Student: The target is a 3-hydroxyacyl-CoA dehydrogenase family protein from Gammaproteobacteria: MTQVVSPLRCAAVIGAGTMGRGIVISLANAGLQVLWLDNNPQMVEQGLAMAEETWAHNVAKGRIDAAEAAARRARIEAVDGYAALADADLVIEAVYENLELKQSIFRELDALLKPGAILASNTSALDVDAIAAVTTRPESVLGLHFFSPAHIMK

The starting design is a 67-residue minibinder: QSASEKLGLSDSAMELIVQLLRLLLEAEKDENALFVEVDVKAGKRRPVFSAREFIEYYEEYVKEKAQ

A model of the two together, with the target as the first chain:
Amino acid sequence: MTQVVSPLRCAAVIGAGTMGRGIVISLANAGLQVLWLDNNPQMVEQGLAMAEETWAHNVAKGRIDAAEAAARRARIEAVDGYAALADADLVIEAVYENLELKQSIFRELDALLKPGAILASNTSALDVDAIAAVTTRPESVLGLHFFSPAHIMK
Amino acid sequence: QSASEKLGLSDSAMELIVQLLRLLLEAEKDENALFVEVDVKAGKRRPVFSAREFIEYYEEYVKEKAQ
Repeated sequence: MTQVVSPLRCAAVIGAGTMGRGIVISLANAGLQVLWLDNNPQMVEQGLAMAEETWAHNVAKGRIDAAEAAARRARIEAVDGYAALADADLVIEAVYENLELKQSIFRELDALLKPGAILASNTSALDVDAIAAVTTRPESVLGLHFFSPAHIMK
Repeated sequence: QSASEKLGLSDSAMELIVQLLRLLLEAEKDENALFVEVDVKAGKRRPVFSAREFIEYYEEYVKEKAQ
């Protein structure tokens, strides 16, 4: 066991619905470079506008300064197609909750991503083993379920 | 039985996820706080870890492995 793990620098998010937007904000806040993909580029555009508004609100409240807000925004890059994700250290899939759709995405990612890249699903209910089983890297596949205090509010 | 065998994750996958979780916890602010849970392959009931639980589990694993 002599493999050195490189620092986590770049994560990708697939999906620009409500949860995908929250995940991207959290990753950018944490200092990661973020590659953001959705089949509908307008969804990413809307998500970027929401992130900018969120950070502008935080600046107005004195929680972060304008330089930090600009740095967070600069970490996010909208991309086209899965091939743009090839160098990501981690991909978080946050698309519609359908097993066959997620399996199709994970097969494609497995073929494209560098060795050692981690594949995560934001699923709350699907069988992560069934998703991992369609890849050649099941030991690099897991669930990362993101949720907010808003689950209390519904 | 090693932690990686119990969780179905490689050592490098666990380390990278711990890096992620530490970054998320350090950056956590009430206004942008998403909670995250780790769902692993266990071959039985799905163990679910909070971020802190997964980090603690990994840290104990590393200590045991070094001995």

Where do they meet?

Tutor: The binder's first helix lies against hydrophobic target residues including L8, L32, I118 and L142. A binder strand pairs with the target's strand from G143 to F147. All structures and binding outcomes here are computed, and none has been measured.

Student: Take the best design so far as the reference. Would ordering L34D give me a better binder?

Tutor: No, it is predicted to be equivalent, so the reference stands. Binder loop residue L34 nestles among target G22, I23, F146, F147 and S148, while aspartate only grazes F147. The contacts don't explain why that loss is tolerated.

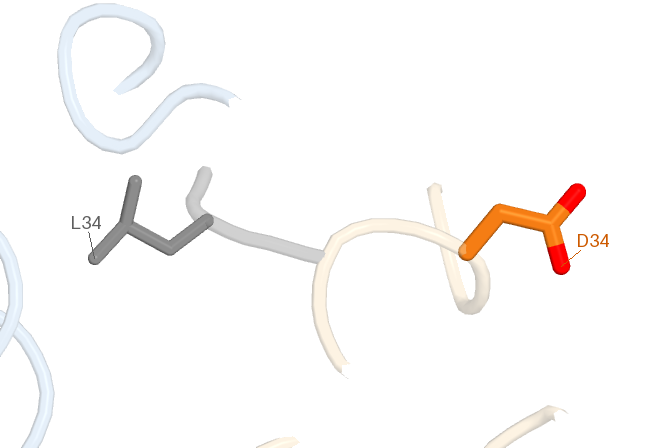
L34D, with the old binder overlaid on the new pose and no target residue near enough to draw; close-ups show old side chains gray, new ones orange and target residues blue. The close-ups each come from a single predicted structure, whose polar contacts are dashed; the discussion ignores those that don't recur across predictions.

Student: Would E15K with L16V bind any differently?

Tutor: Essentially no differently in the model, so neither is kept. On the first helix, lysine still touches target V5, and the smaller valine still reaches target L8 and I118. Binder Q19 loses its contacts with target S6 and P7 at no apparent cost.

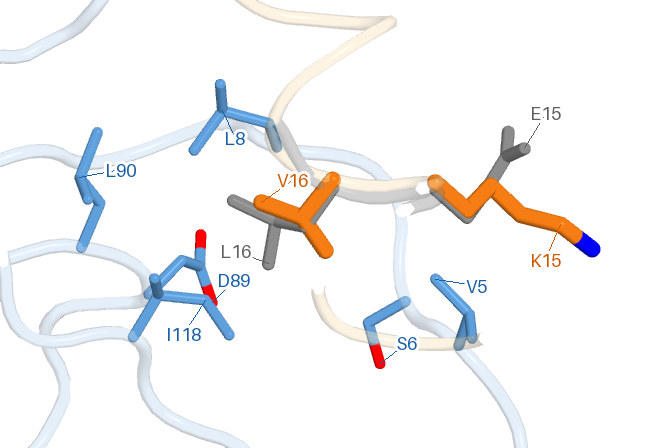
E15K and L16V beside target V5, L8 and I118.

Student: Is binding diminished with N32S and F35Y?

Tutor: No, it is predicted to be undiminished, and the reference stays. Loop residue 32 goes from glancing contacts to a backbone hydrogen bond with target H151. On the strand, tyrosine loses target P149 but keeps the packing and backbone bond with target F147.

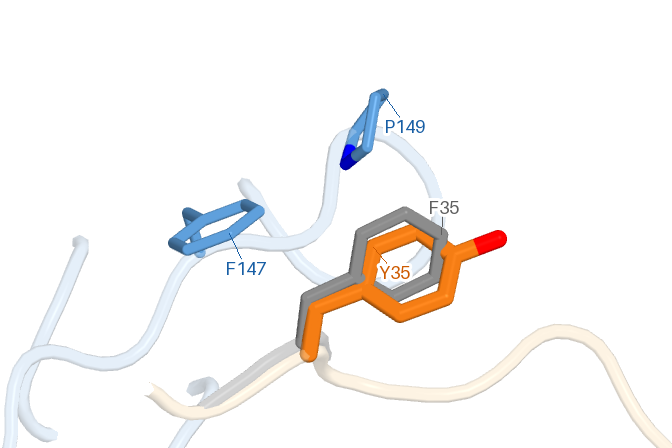
F35Y beside target F147 and P149.

Student: Would you keep or drop L23K with A27N?

Tutor: Keep it; predicted binding improves, making this the reference. On the first helix, lysine touches target L32 as leucine did, while asparagine retains target N29 and loses A30. Polar side chains may suit this edge of the site, but the contacts don't explain the gain, and neither swap can be credited alone.

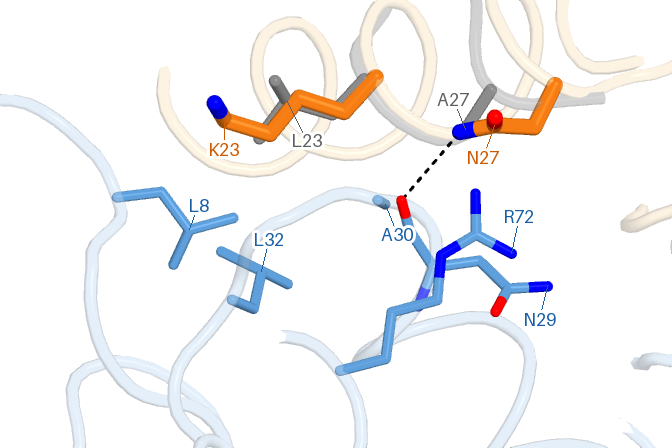
L23K and A27N near target N29, A30 and L32.

Student: Does binding rise after L9Y with L24Y?

Tutor: No, it is predicted to fall sharply, so both are dropped. At loop position 9, tyrosine keeps target L142 and adds E139. At helix position 24, it keeps target S26 but loses F146. The bulkier, more polar ring may fit poorly there, though either swap could be responsible.

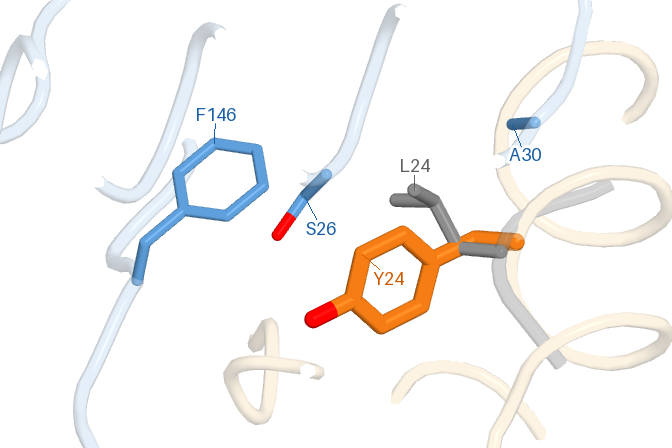
L24Y near target S26, A30 and F146.

Student: Tell me what G8A does to affinity.

Tutor: It raises predicted affinity, and this mutant becomes the reference. Both glycine and alanine merely brush target P138 and E139. Elsewhere, binder K41 gains a salt bridge with target D129 and loses its contacts with A132 and the P138 backbone, while binder E31 loses a bridge to target K61. Alanine may stiffen its loop, but that is an inference.

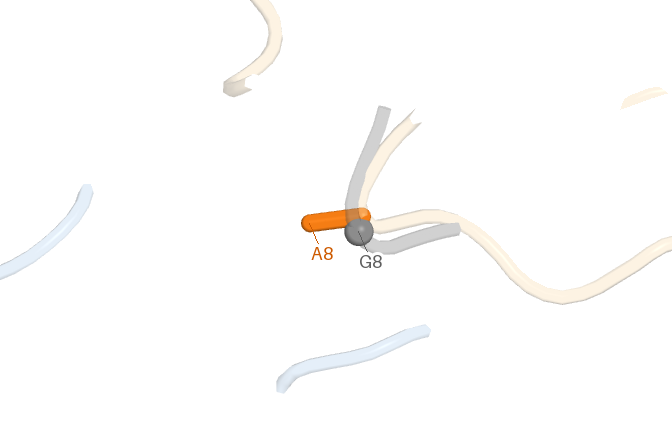
G8A, with no target residue near enough to draw.

Student: Would E37T give me a better binder?

Tutor: No, the prediction is an equivalent one, so E37 stays. Threonine, which generally suits strands, keeps the backbone bond to target H145 and the packing against F147. The glutamate's charge appears dispensable.

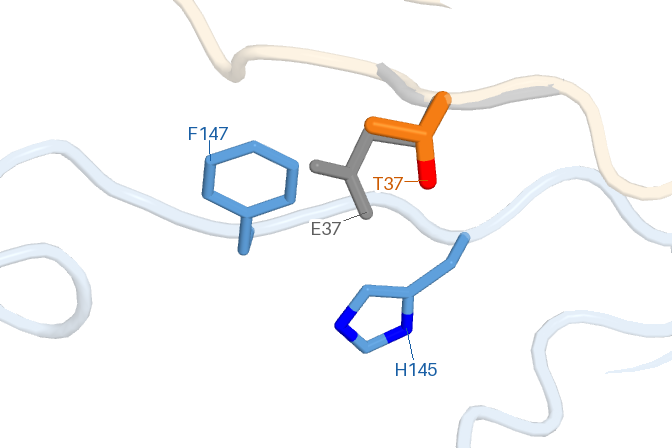
E37T beside target H145 and F147.

Student: Would F35R change how the binder binds?

Tutor: Its predicted strength is essentially the same, so F35 stays. Arginine loses target P149 but still bonds to and lies against target F147, plausibly using its long aliphatic stem in place of the ring.

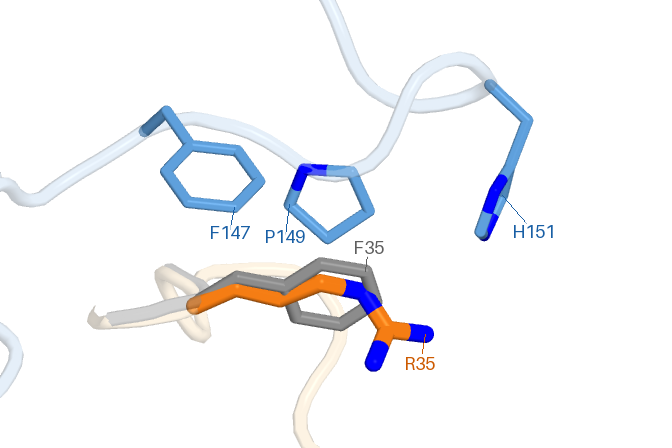
F35R near target F147, P149 and H151.

Student: Is binding diminished with F35E and E37T?

Tutor: No, it holds up in the model, and the reference is unchanged. Both backbone bonds survive, and glutamate touches target F147 and P149 as phenylalanine did. Position 35 accepts either charge, suggesting that its backbone matters more.

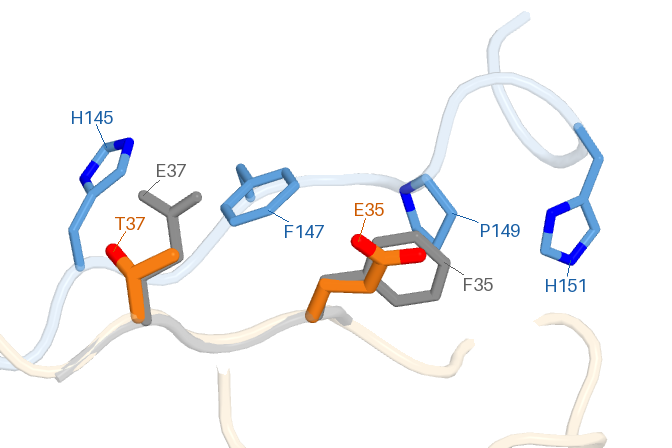
F35E and E37T along target H145, F147 and P149.

Student: Keep or drop E31D?

Tutor: Either way; predicted binding doesn't shift, so E31 stays. The shorter acid in this loop retains the salt bridge to target R63 and adds one to K61, while binder N32 loses a hydrogen bond to target N58. These changes may offset each other.

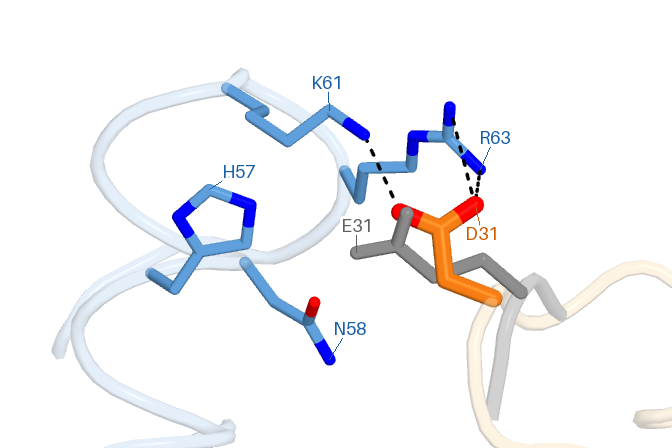
E31D near target N58, K61 and R63.

Student: Does binding rise when E31D joins F35R?

Tutor: No, it stays flat in the prediction, and the reference holds. Aspartate bridges to target R63, and arginine keeps target F147 while losing P149. Two individually neutral swaps remain neutral together.

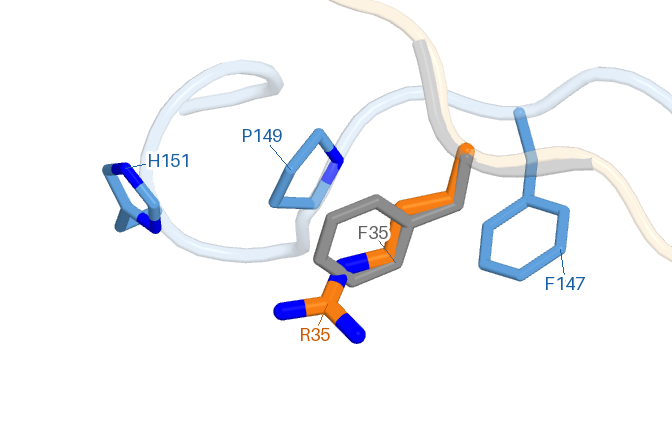
F35R beside target F147, P149 and H151.

Student: What does A33L with F35I do to affinity?

Tutor: It lowers predicted affinity, so the pair is dropped. The pose shifts, and the strand pairing slips by two residues. Binder residue 33, which only skimmed target P149, now bonds to F147; binder 35 moves to target H145, and binder 37 to target G143. Binder D39 ends up near the like-charged target D129, and binder D30 and E31 lose their bridges to target R72 and R63. The slip probably explains the loss, though neither swap is isolated.

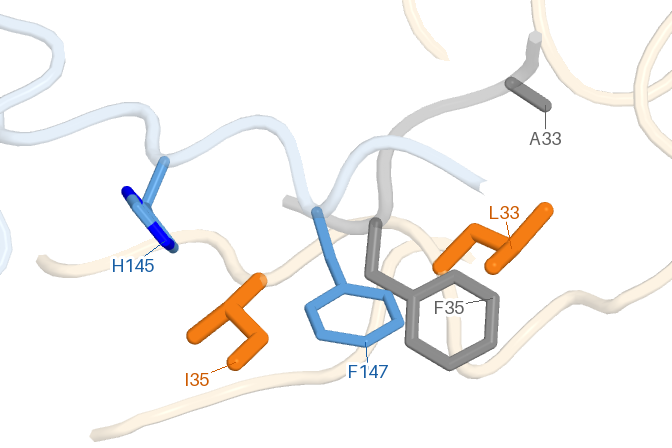
A33L and F35I near target H145 and F147, with the old binder overlaid on the new pose.

Student: Would ordering F35R with E37T get me a better binder?

Tutor: No, an equivalent one by prediction, so neither is adopted. The strand keeps its backbone bonds to target F147 and H145, and arginine here also reaches target P149. Again the pairing survives new side chains.

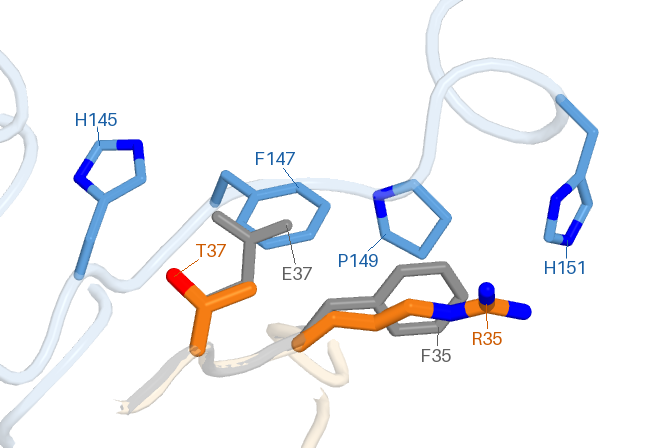
F35R and E37T along target H145, F147 and P149.

Student: Would E56A bind any differently?

Tutor: Essentially no differently, as modelled, so E56 stays. This position on the second helix makes no lasting contact with the target as either residue.

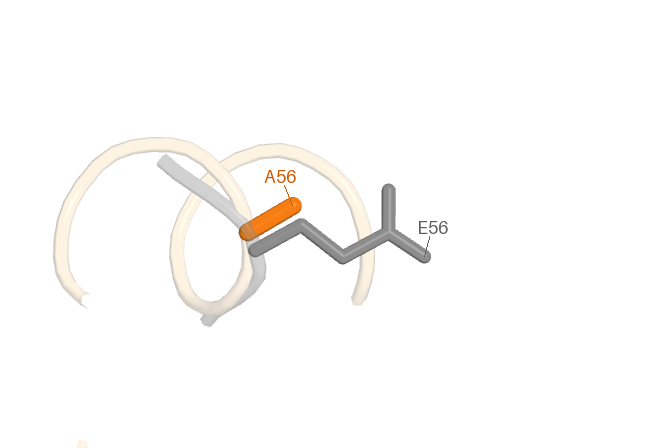
E56A, with no target residue near enough to draw.

Student: Is binding diminished in the K23M mutant?

Tutor: No, predicted binding is undiminished, and K23 remains. Methionine keeps target L32 and adds A30, while binder N32 loses target T54. The reference therefore doesn't seem to need a positive charge at position 23.

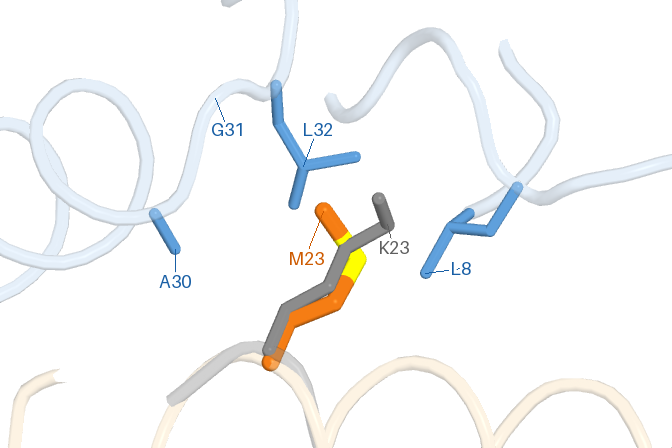
K23M beside target A30 and L32.

Student: Would you keep or drop I17D with E37I?

Tutor: Drop it; predicted binding suffers badly, and the model finds no reliable placement for the binder. In the reference, helix residue I17 rests on target L142, and E37 pairs with target H145. Putting a charge against a hydrophobic surface is the likelier cause, since position 37 tolerates the similarly branched threonine. Without separate mutants or a trustworthy structure, that remains an inference.

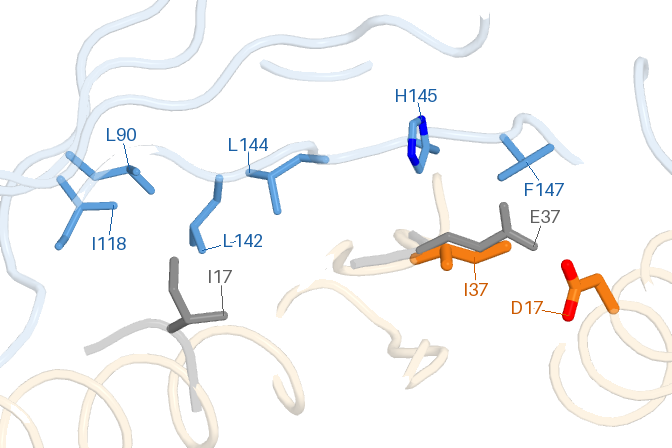
I17D and E37I, with target I118, L142, H145 and F147.

Student: Which design comes out best?

Tutor: The one carrying G8A, L23K and A27N, with a confidently modelled interface and better predicted binding than the start: QSASEKLALSDSAMELIVQLLRKLLENEKDENALFVEVDVKAGKRRPVFSAREFIEYYEEYVKEKAQ

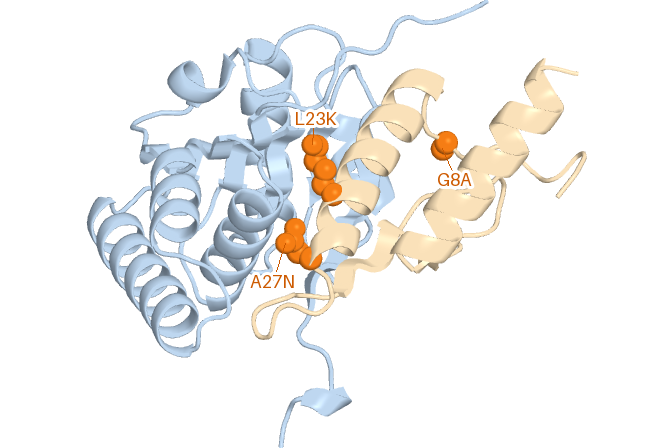
The final complex, with the target pale blue, the binder pale orange and side chains that differ from the start as orange spheres.

Student: So what does this target want from a binder?

Tutor: The predictions favor a hydrophobic face, with binder L9 and I17 on target L142, L16 and L20 on target L8, and L24 on target F146. They also favor a strand whose residues 35, 37 and 39 pair with target F147, H145 and G143. Side chains at 35 and 37 can vary while that alignment holds, and L34 is replaceable despite its many contacts.

Around this core, the favored design has alanine at 8, lysine or methionine at 23, and asparagine at 27. Its acids at 30 and 31 meet target R72 and R63, and its K41 and R46 meet target D129, though these bridges are not shown to be essential. The predictions argue against tyrosines at both 9 and 24, the strand-shifting pair A33L and F35I, and aspartate at 17 combined with isoleucine at 37.